Side-chain substitutions in a nanobody designed against a Caudoviricetes peptidyl-tRNA hydrolase

The site on this peptidyl-tRNA hydrolase from Caudoviricetes poses a problem of mixed chemistry. Aliphatic and aromatic side chains lie among charged groups and exposed backbone, spread over helices, strands and loops. Covering nonpolar surface is generally favorable, but a binder that does so also takes water from the neighboring polar groups, which then need new partners.

Target sequence: MKFKIYYNKNLKMSEGKLAAQVAHISKEFGRMTESIPQEDMIIVLGLSATKFKEKVDELIYSDNLVWFQVDDGLTEVPEGTVTVCGFVEE

Starting nanobody (VHH) sequence: EVQLVESGGGLVQPGRSLTLSCAASGFTFSNVLMGWYRQAPGKQRELVAAIIELYTADADSVKGRFTISRDNAKNSIYLQMNSLRPEDTALYYCAANDQSTRKRYWGQGTQVTVSS

All structures here are computed rather than measured, so every effect on binding is a prediction. Residues are numbered sequentially along each chain, not by an antibody scheme, and CDR1, CDR2 and CDR3 are the binder's three variable loops. Each variant is made from and compared with the template, the best design up to that point.

Changing binder Arg102 to Gln, in CDR3, has a beneficial effect on predicted affinity. Glutamine keeps the arginine's packing against target Met32 and Leu65, reaches Trp67 and forms a hydrogen bond to the backbone of Val66. A neutral amide plausibly suits this exposed strand backbone, although new contacts from binder Gln99 and Ser100 may also contribute. This variant becomes the template.

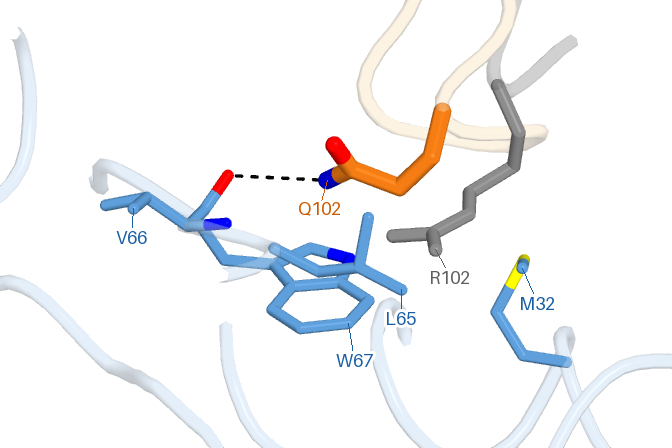
Binder Arg102 to Gln, with the old side chain in gray, the new one in orange, and target Met32, Leu65, Val66 and Trp67 in blue. In every panel, a dashed line is a polar contact in that particular model; a bond that most other predictions lack is treated as absent in the text.

Asp58 to Tyr, in CDR2, makes for an essentially unchanged binder in the prediction. The backbone hydrogen bond from this position to target Tyr61 disappears, as does the contact of binder Ala57 with that residue, and the new ring finds no lasting partner. These contacts appear to matter little, and the template is retained.

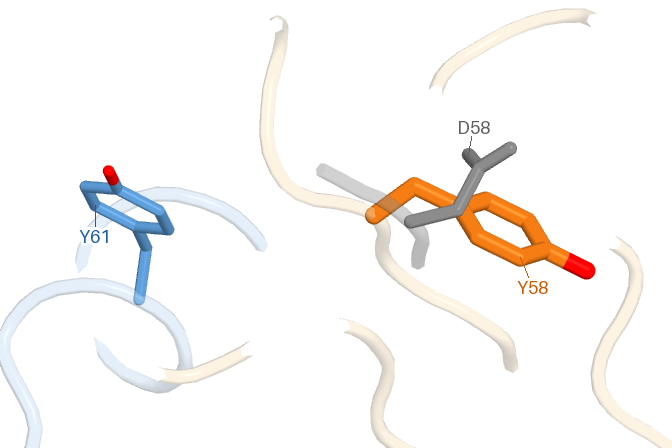
Binder Asp58 to Tyr, beside target Tyr61.

Following the substitution of binder Ala57 to Leu, in CDR2, the modelled complex is more stable. Alanine touches only target Tyr61, whereas leucine lies across Asp57, Ile60 and Tyr61 on the target helix. Fuller nonpolar coverage probably explains the gain. Elsewhere, binder Arg104 gains a salt bridge to target Asp63, and binder Ala59 loses its backbone hydrogen bond to target Tyr61. The leucine is carried forward.

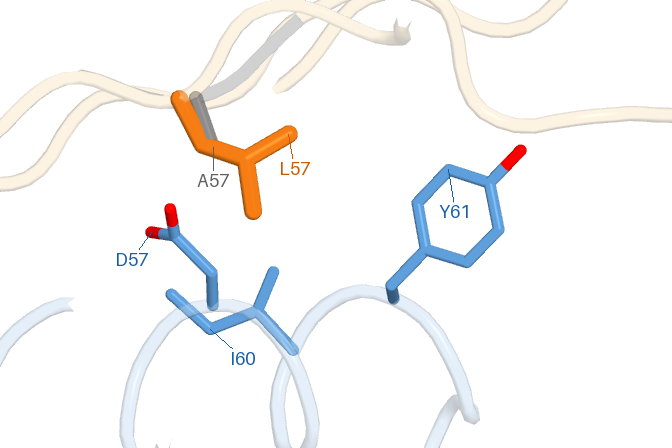
Binder Ala57 to Leu, with target Asp57, Ile60 and Tyr61.

The CDR2 variant combining Ala50 to Gly, Tyr55 to Phe and Leu57 to Trp is predicted to perform far worse than the template. Without the hydroxyl, binder Phe55 lacks the hydrogen bonds to target Lys53 and Asp57, and rests against Phe52 and Val82. Binder Trp57 makes broad contact but leaves target Tyr61, while binder positions 33 and 50 lose touch with target Ile60. The bulky indole may displace its neighbors, but the three effects cannot be separated. None of the substitutions is kept.

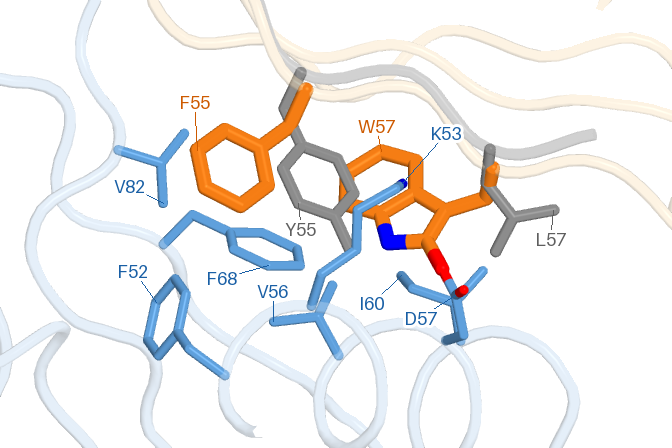
Binder Tyr55 to Phe and Leu57 to Trp, with target Phe52, Lys53, Val56, Asp57, Ile60, Phe68 and Val82.

Relative to the template, Asn97 to Phe in CDR3 is predicted to give a better binder. Asparagine has no persistent target contact, while the phenyl ring reaches target Val66, probably burying nonpolar surface that was unused. Contacts also shift elsewhere: binder Tyr55 gains target Ile60 and a hydrogen bond to Lys53, and binder Ile52 leaves target Phe68. Phe97 joins the template.

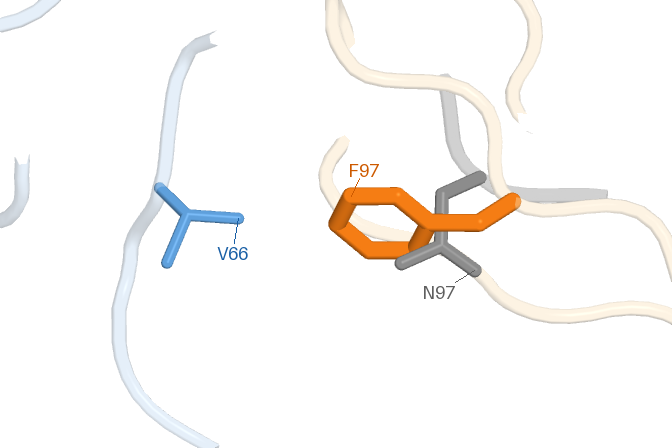
Binder Asn97 to Phe, beside target Val66.

The computed outcome of Thr56 to Asp, in CDR2, is a large loss of binding. The backbone hydrogen bond from this position to target Lys53 is lost and the binder shifts, taking its Leu54 off target Gly80 and its framework Leu47 off target Tyr61. Replacement contacts do not make up the difference. A carboxylate may disturb the loop's shape or be unwelcome near target Asp57. The template keeps threonine.

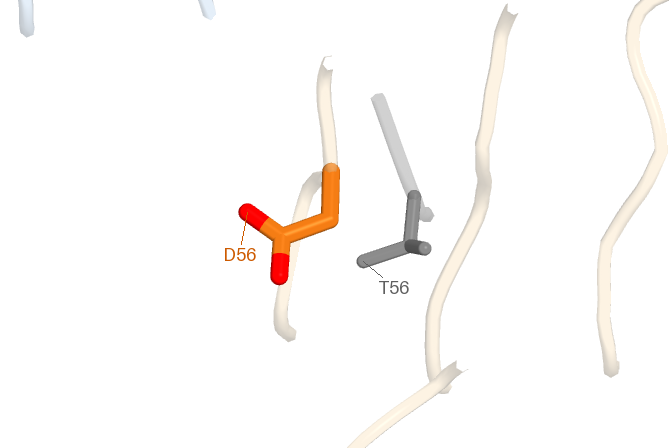
Binder Thr56 to Asp, with no target residue near enough to be drawn.

The expected effect on affinity of Leu54 to Ser, in CDR2, is detrimental. Leucine lies against Pro78 and Gly80 in a target loop, and its backbone forms a hydrogen bond with that of Gly80. Serine bonds to the backbone of target Glu79 and Gly80 but gives up the packing. Such polar contacts, which compete with water, seem a poor exchange for nonpolar coverage, and leucine stays.

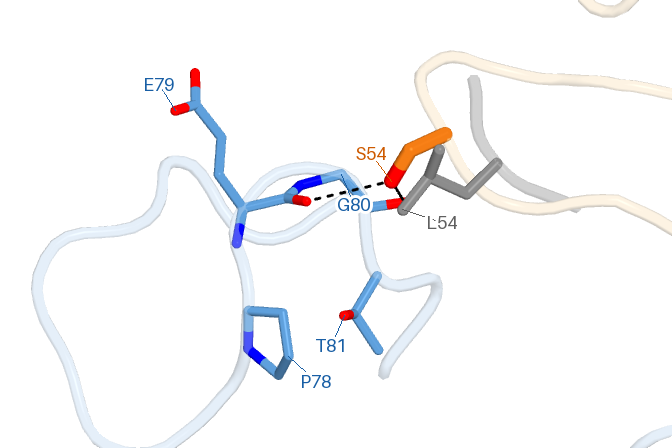
Binder Leu54 to Ser, with target Pro78, Glu79, Gly80 and Thr81.

Val32 to Arg, in CDR1, makes for a binder of about the same predicted strength. Neither side chain engages the target consistently, which probably explains the tolerance. Binder Ile52 trades target Val70 for Phe68 and Val82, and binder Ser100 loses its backbone hydrogen bond to target Arg31, without net effect. The substitution is not adopted.

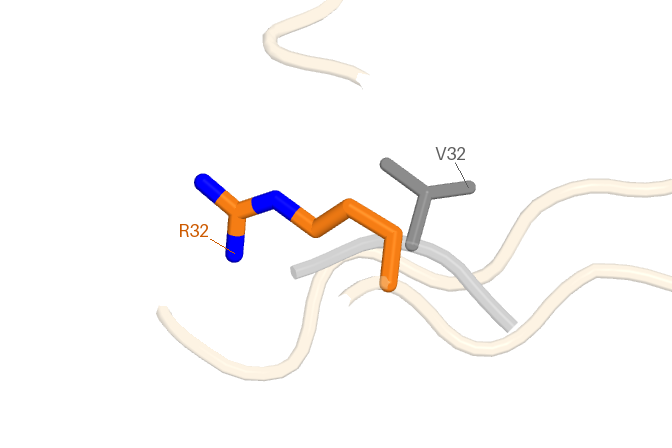
Binder Val32 to Arg, with no target residue within drawing distance.

Following Glu53 to Ile, Tyr55 to Ile and Leu57 to His, all in CDR2, the modelled complex is much less stable. Binder Ile53 preserves the contacts with target Val70 and Gly80. Binder Ile55, however, keeps only target Val82 and none of the tyrosine's hydrogen bonds, and binder His57 keeps only target Asp57. Binder Leu54 also leaves target Gly80. Reduced coverage of the helix is a likely cause, though no single substitution is isolated. The template stands.

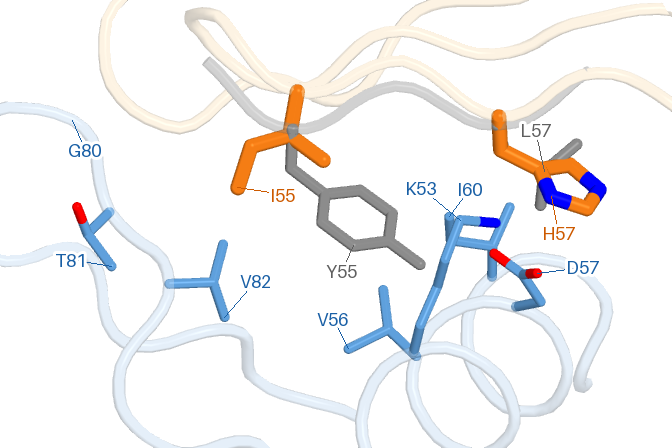
Binder Tyr55 to Ile and Leu57 to His, with target Lys53, Val56, Asp57, Ile60, Gly80, Thr81 and Val82.

The CDR3 variant Arg104 to Tyr is predicted to perform on par with the template. Arginine now only grazes target Ser62, and tyrosine only grazes target Ile60, so the position appears peripheral. Binder Ile52 regains target Phe68 with no evident benefit. Arginine remains.

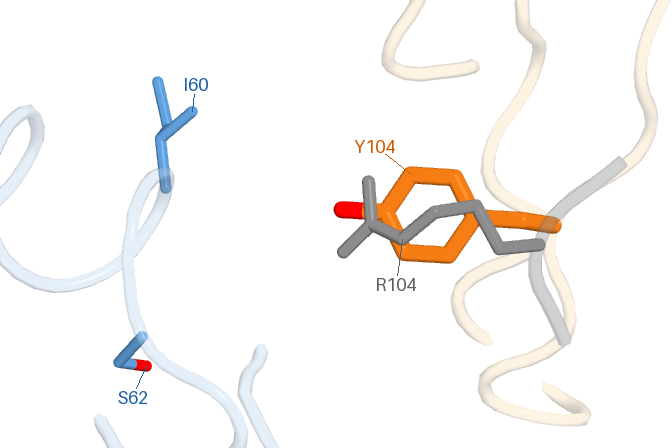
Binder Arg104 to Tyr, with target Ile60 and Ser62.

Together, Glu53 to Ser, Leu54 to Lys and Tyr55 to Arg in CDR2 are predicted to leave a far poorer binder. Binder Ser53 bonds to the backbone of target Gly80, and binder Arg55 forms a salt bridge with target Asp57, while binder Lys54 merely brushes target Glu79. The original residues' packing on the target helix, strand and loop is gone. The new polar interactions apparently cannot replace it, and the set is discarded.

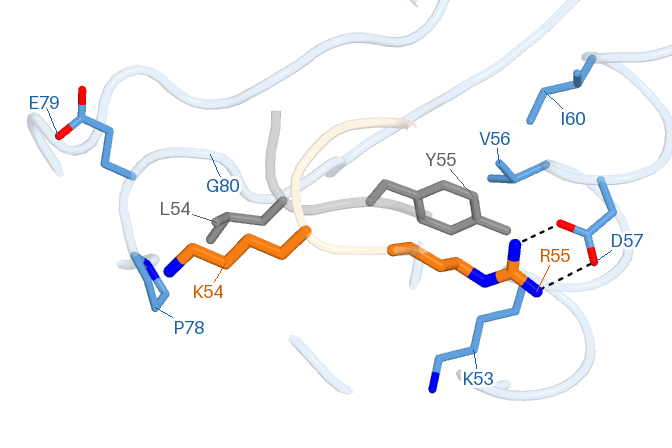
Binder Tyr55 to Arg and Leu54 to Lys, with target Lys53, Val56, Asp57, Ile60, Pro78, Glu79 and Gly80.

The outcome of Ser100 to Thr, in CDR3, is no real change in predicted binding. Both residues form a hydrogen bond to target Arg31 through their backbone, an interaction that an extra methyl group need not disturb. The template retains serine.

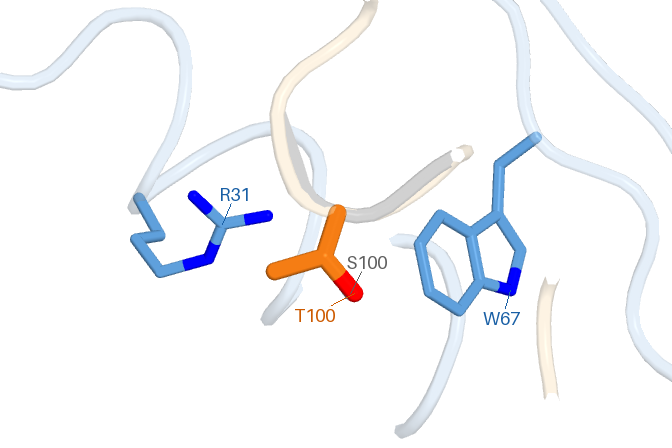
Binder Ser100 to Thr, with target Arg31 and Trp67.

The joint effect on predicted affinity of Phe29 to Ile and Ser30 to Lys in CDR1, with Ile52 to Leu in CDR2, is beneficial. Binder position 29 has no stable target contact in either form. Binder Lys30 forms a salt bridge with target Glu79 where serine had no partner, and binder Leu52 covers target Phe68 and Val82 as well as Val70. Charge pairing and a closer nonpolar fit are both plausible contributors, but neither is tested alone. All three substitutions enter the template.

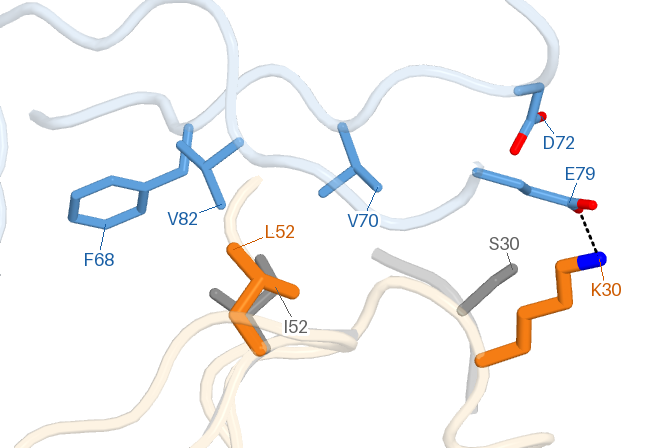
Binder Ile52 to Leu and Ser30 to Lys, with target Phe68, Val70, Asp72, Glu79 and Val82.

On this new template, Arg104 to Tyr again makes for a binder of unchanged predicted affinity. Arginine skims target Ile60 and Ser62, and tyrosine skims Ile60 alone. Binder Tyr55 loses its hydrogen bonds to target Lys53 at no apparent cost, suggesting that these particular bonds are dispensable. The template is unaltered.

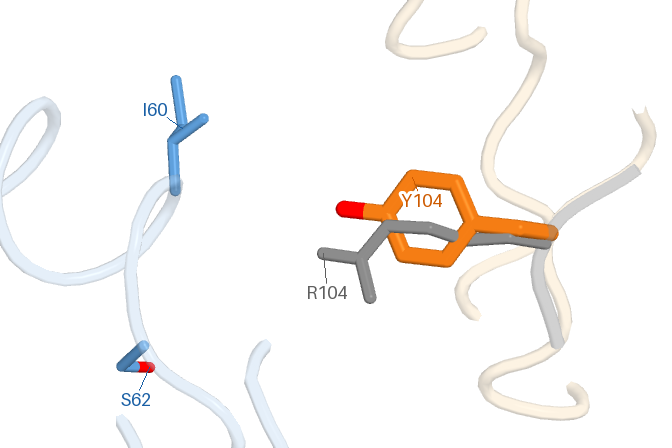
Binder Arg104 to Tyr, beside target Ile60 and Ser62.

Following binder Tyr55 to Arg on its own, the computed complex is much less stable. Arginine still touches target Lys53 and Val56 and forms a salt bridge with Asp57, but it loses Ile60 and Val82 and brings a positive charge close to that of Lys53. Neighboring binder Leu54 and Thr56 also lose their backbone hydrogen bonds to the target. Lost ring packing and charge repulsion probably outweigh the ion pair. Tyrosine is kept.

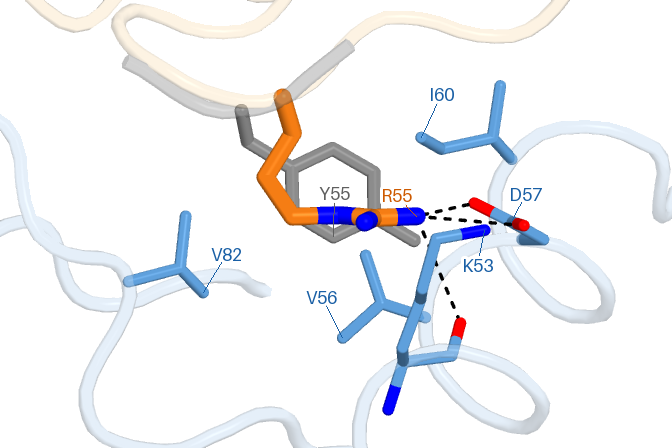
Binder Tyr55 to Arg, with target Lys53, Val56, Asp57, Ile60 and Val82.

The CDR3 variant Gln99 to Ile is expected to perform worse than the template. Isoleucine keeps the contact with target Trp67 and adds packing against Phe68, but cannot reproduce the glutamine's hydrogen bond to the Phe68 backbone. Binder Ser100 also loses its bond to target Arg31. The strand seems to prefer a polar partner here, and glutamine stays.

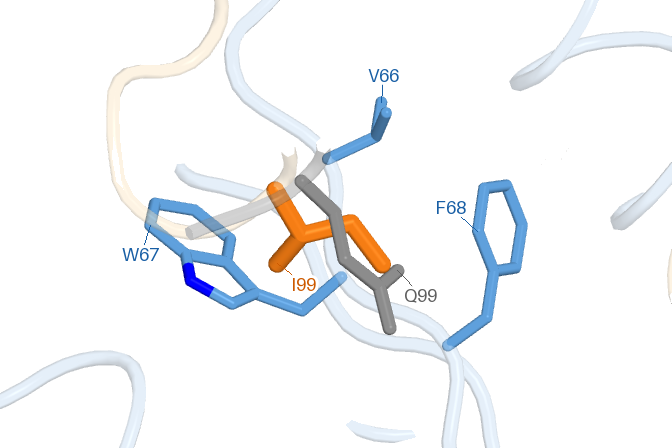
Binder Gln99 to Ile, with target Val66, Trp67 and Phe68.

Leu54 to His in CDR2, with Phe97 to Val and Gln102 to Ile in CDR3, is predicted to leave a much poorer binder. Histidine preserves the contacts with target Gly80 and adds a hydrogen bond to the Glu79 backbone. Target Val66, however, loses both the phenyl ring's packing and the glutamine's hydrogen bond, and binder Tyr55 separates from target Lys53. This pattern points toward CDR3 without excluding a cost from histidine. The variant is set aside.

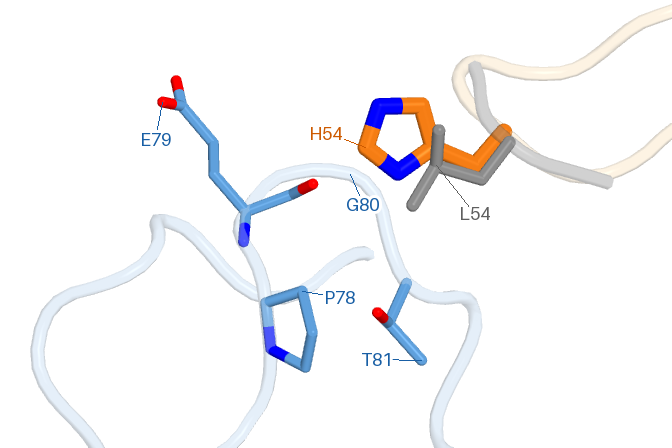
Binder Leu54 to His, with target Pro78, Glu79, Gly80 and Thr81.

The predicted outcome of Leu33 to Val, in CDR1, is a large loss of binding. Leucine spans target Ile60 on the helix and Phe68 on the strand, whereas the shorter valine reaches only Phe68. Binder Tyr55 also loses target Val82. Since both side chains are nonpolar, reach and shape are the likely cause, with valine perhaps leaving a gap. Leucine is retained.

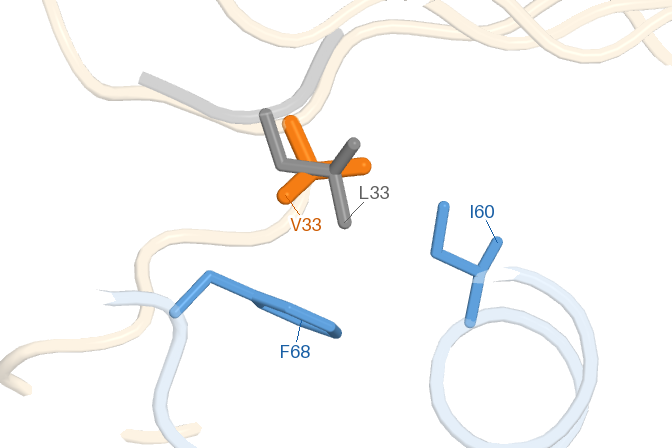
Binder Leu33 to Val, with target Ile60 and Phe68.

Changing Phe97 to Thr, in CDR3, is detrimental to modelled affinity. Threonine, like asparagine and valine at this position, makes no sustained contact with target Val66. Binder Tyr55 also loses target Val82 and its hydrogen bonds to Lys53, and gains elsewhere do not compensate. The position appears to need a large side chain, so the template keeps phenylalanine.

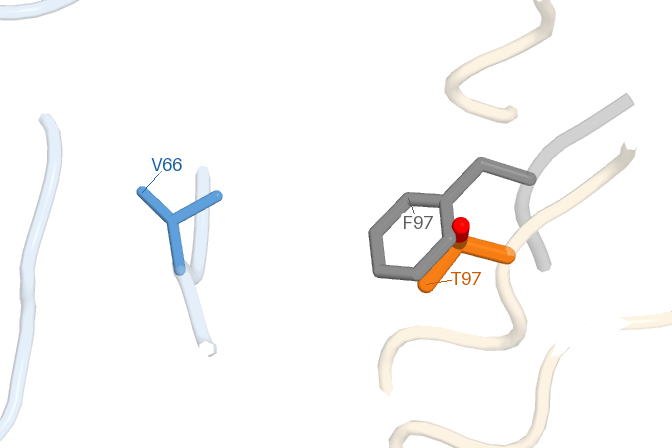
Binder Phe97 to Thr, beside target Val66.

The best design overall carries Phe29 to Ile, Ser30 to Lys, Ile52 to Leu, Ala57 to Leu, Asn97 to Phe and Arg102 to Gln. It is predicted to bind far better than the starting nanobody, and its interface is modelled with confidence.

Final sequence: EVQLVESGGGLVQPGRSLTLSCAASGFTIKNVLMGWYRQAPGKQRELVAAILELYTLDADSVKGRFTISRDNAKNSIYLQMNSLRPEDTALYYCAAFDQSTQKRYWGQGTQVTVSS

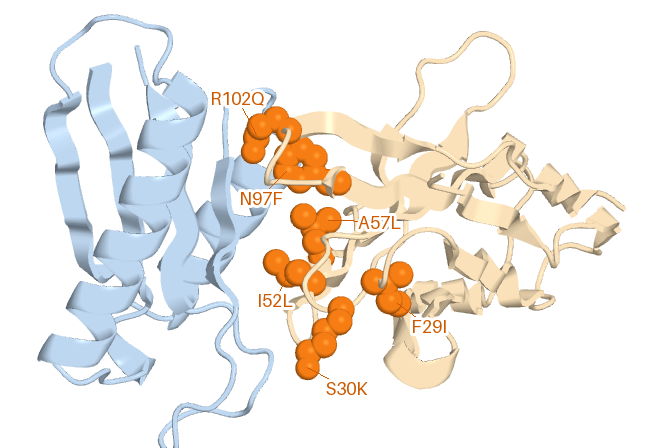
The whole final complex, with the target in pale blue, the binder in pale orange and the side chains that differ from the start as orange spheres.

For this target, the predictions favor well-fitted nonpolar side chains across the helix and the adjacent strand. In the binder, leucine at position 33 bridges target Ile60 and Phe68, leucine at 57 covers target Ile60 and Tyr61, and phenylalanine at 97 reaches target Val66. Binder Tyr55 combines ring packing with hydrogen bonding to target Asp57, and every variant that replaces it is predicted to bind far worse, although only arginine is tested alone. On either side of it, binder Leu54 and Thr56 are favored, contacting target Gly80 and Lys53 respectively.

Around this core, the predictions favor polar groups with specific partners, notably glutamines at binder positions 99 and 102 for the backbone of target Phe68 and Val66. Binder Lys30, opposite target Glu79, and binder Leu52, over target Phe68, Val70 and Val82, are favored as a set with binder Ile29. The substitutions tried at binder positions 32, 58, 100 and 104 make little predicted difference. The changes to avoid, on these predictions, are smaller side chains at binder positions 33 and 97, serine at 54, arginine at 55, aspartate at 56 and isoleucine in place of the amide at 99. A new hydrogen bond or salt bridge is not expected to repay lost packing at this site.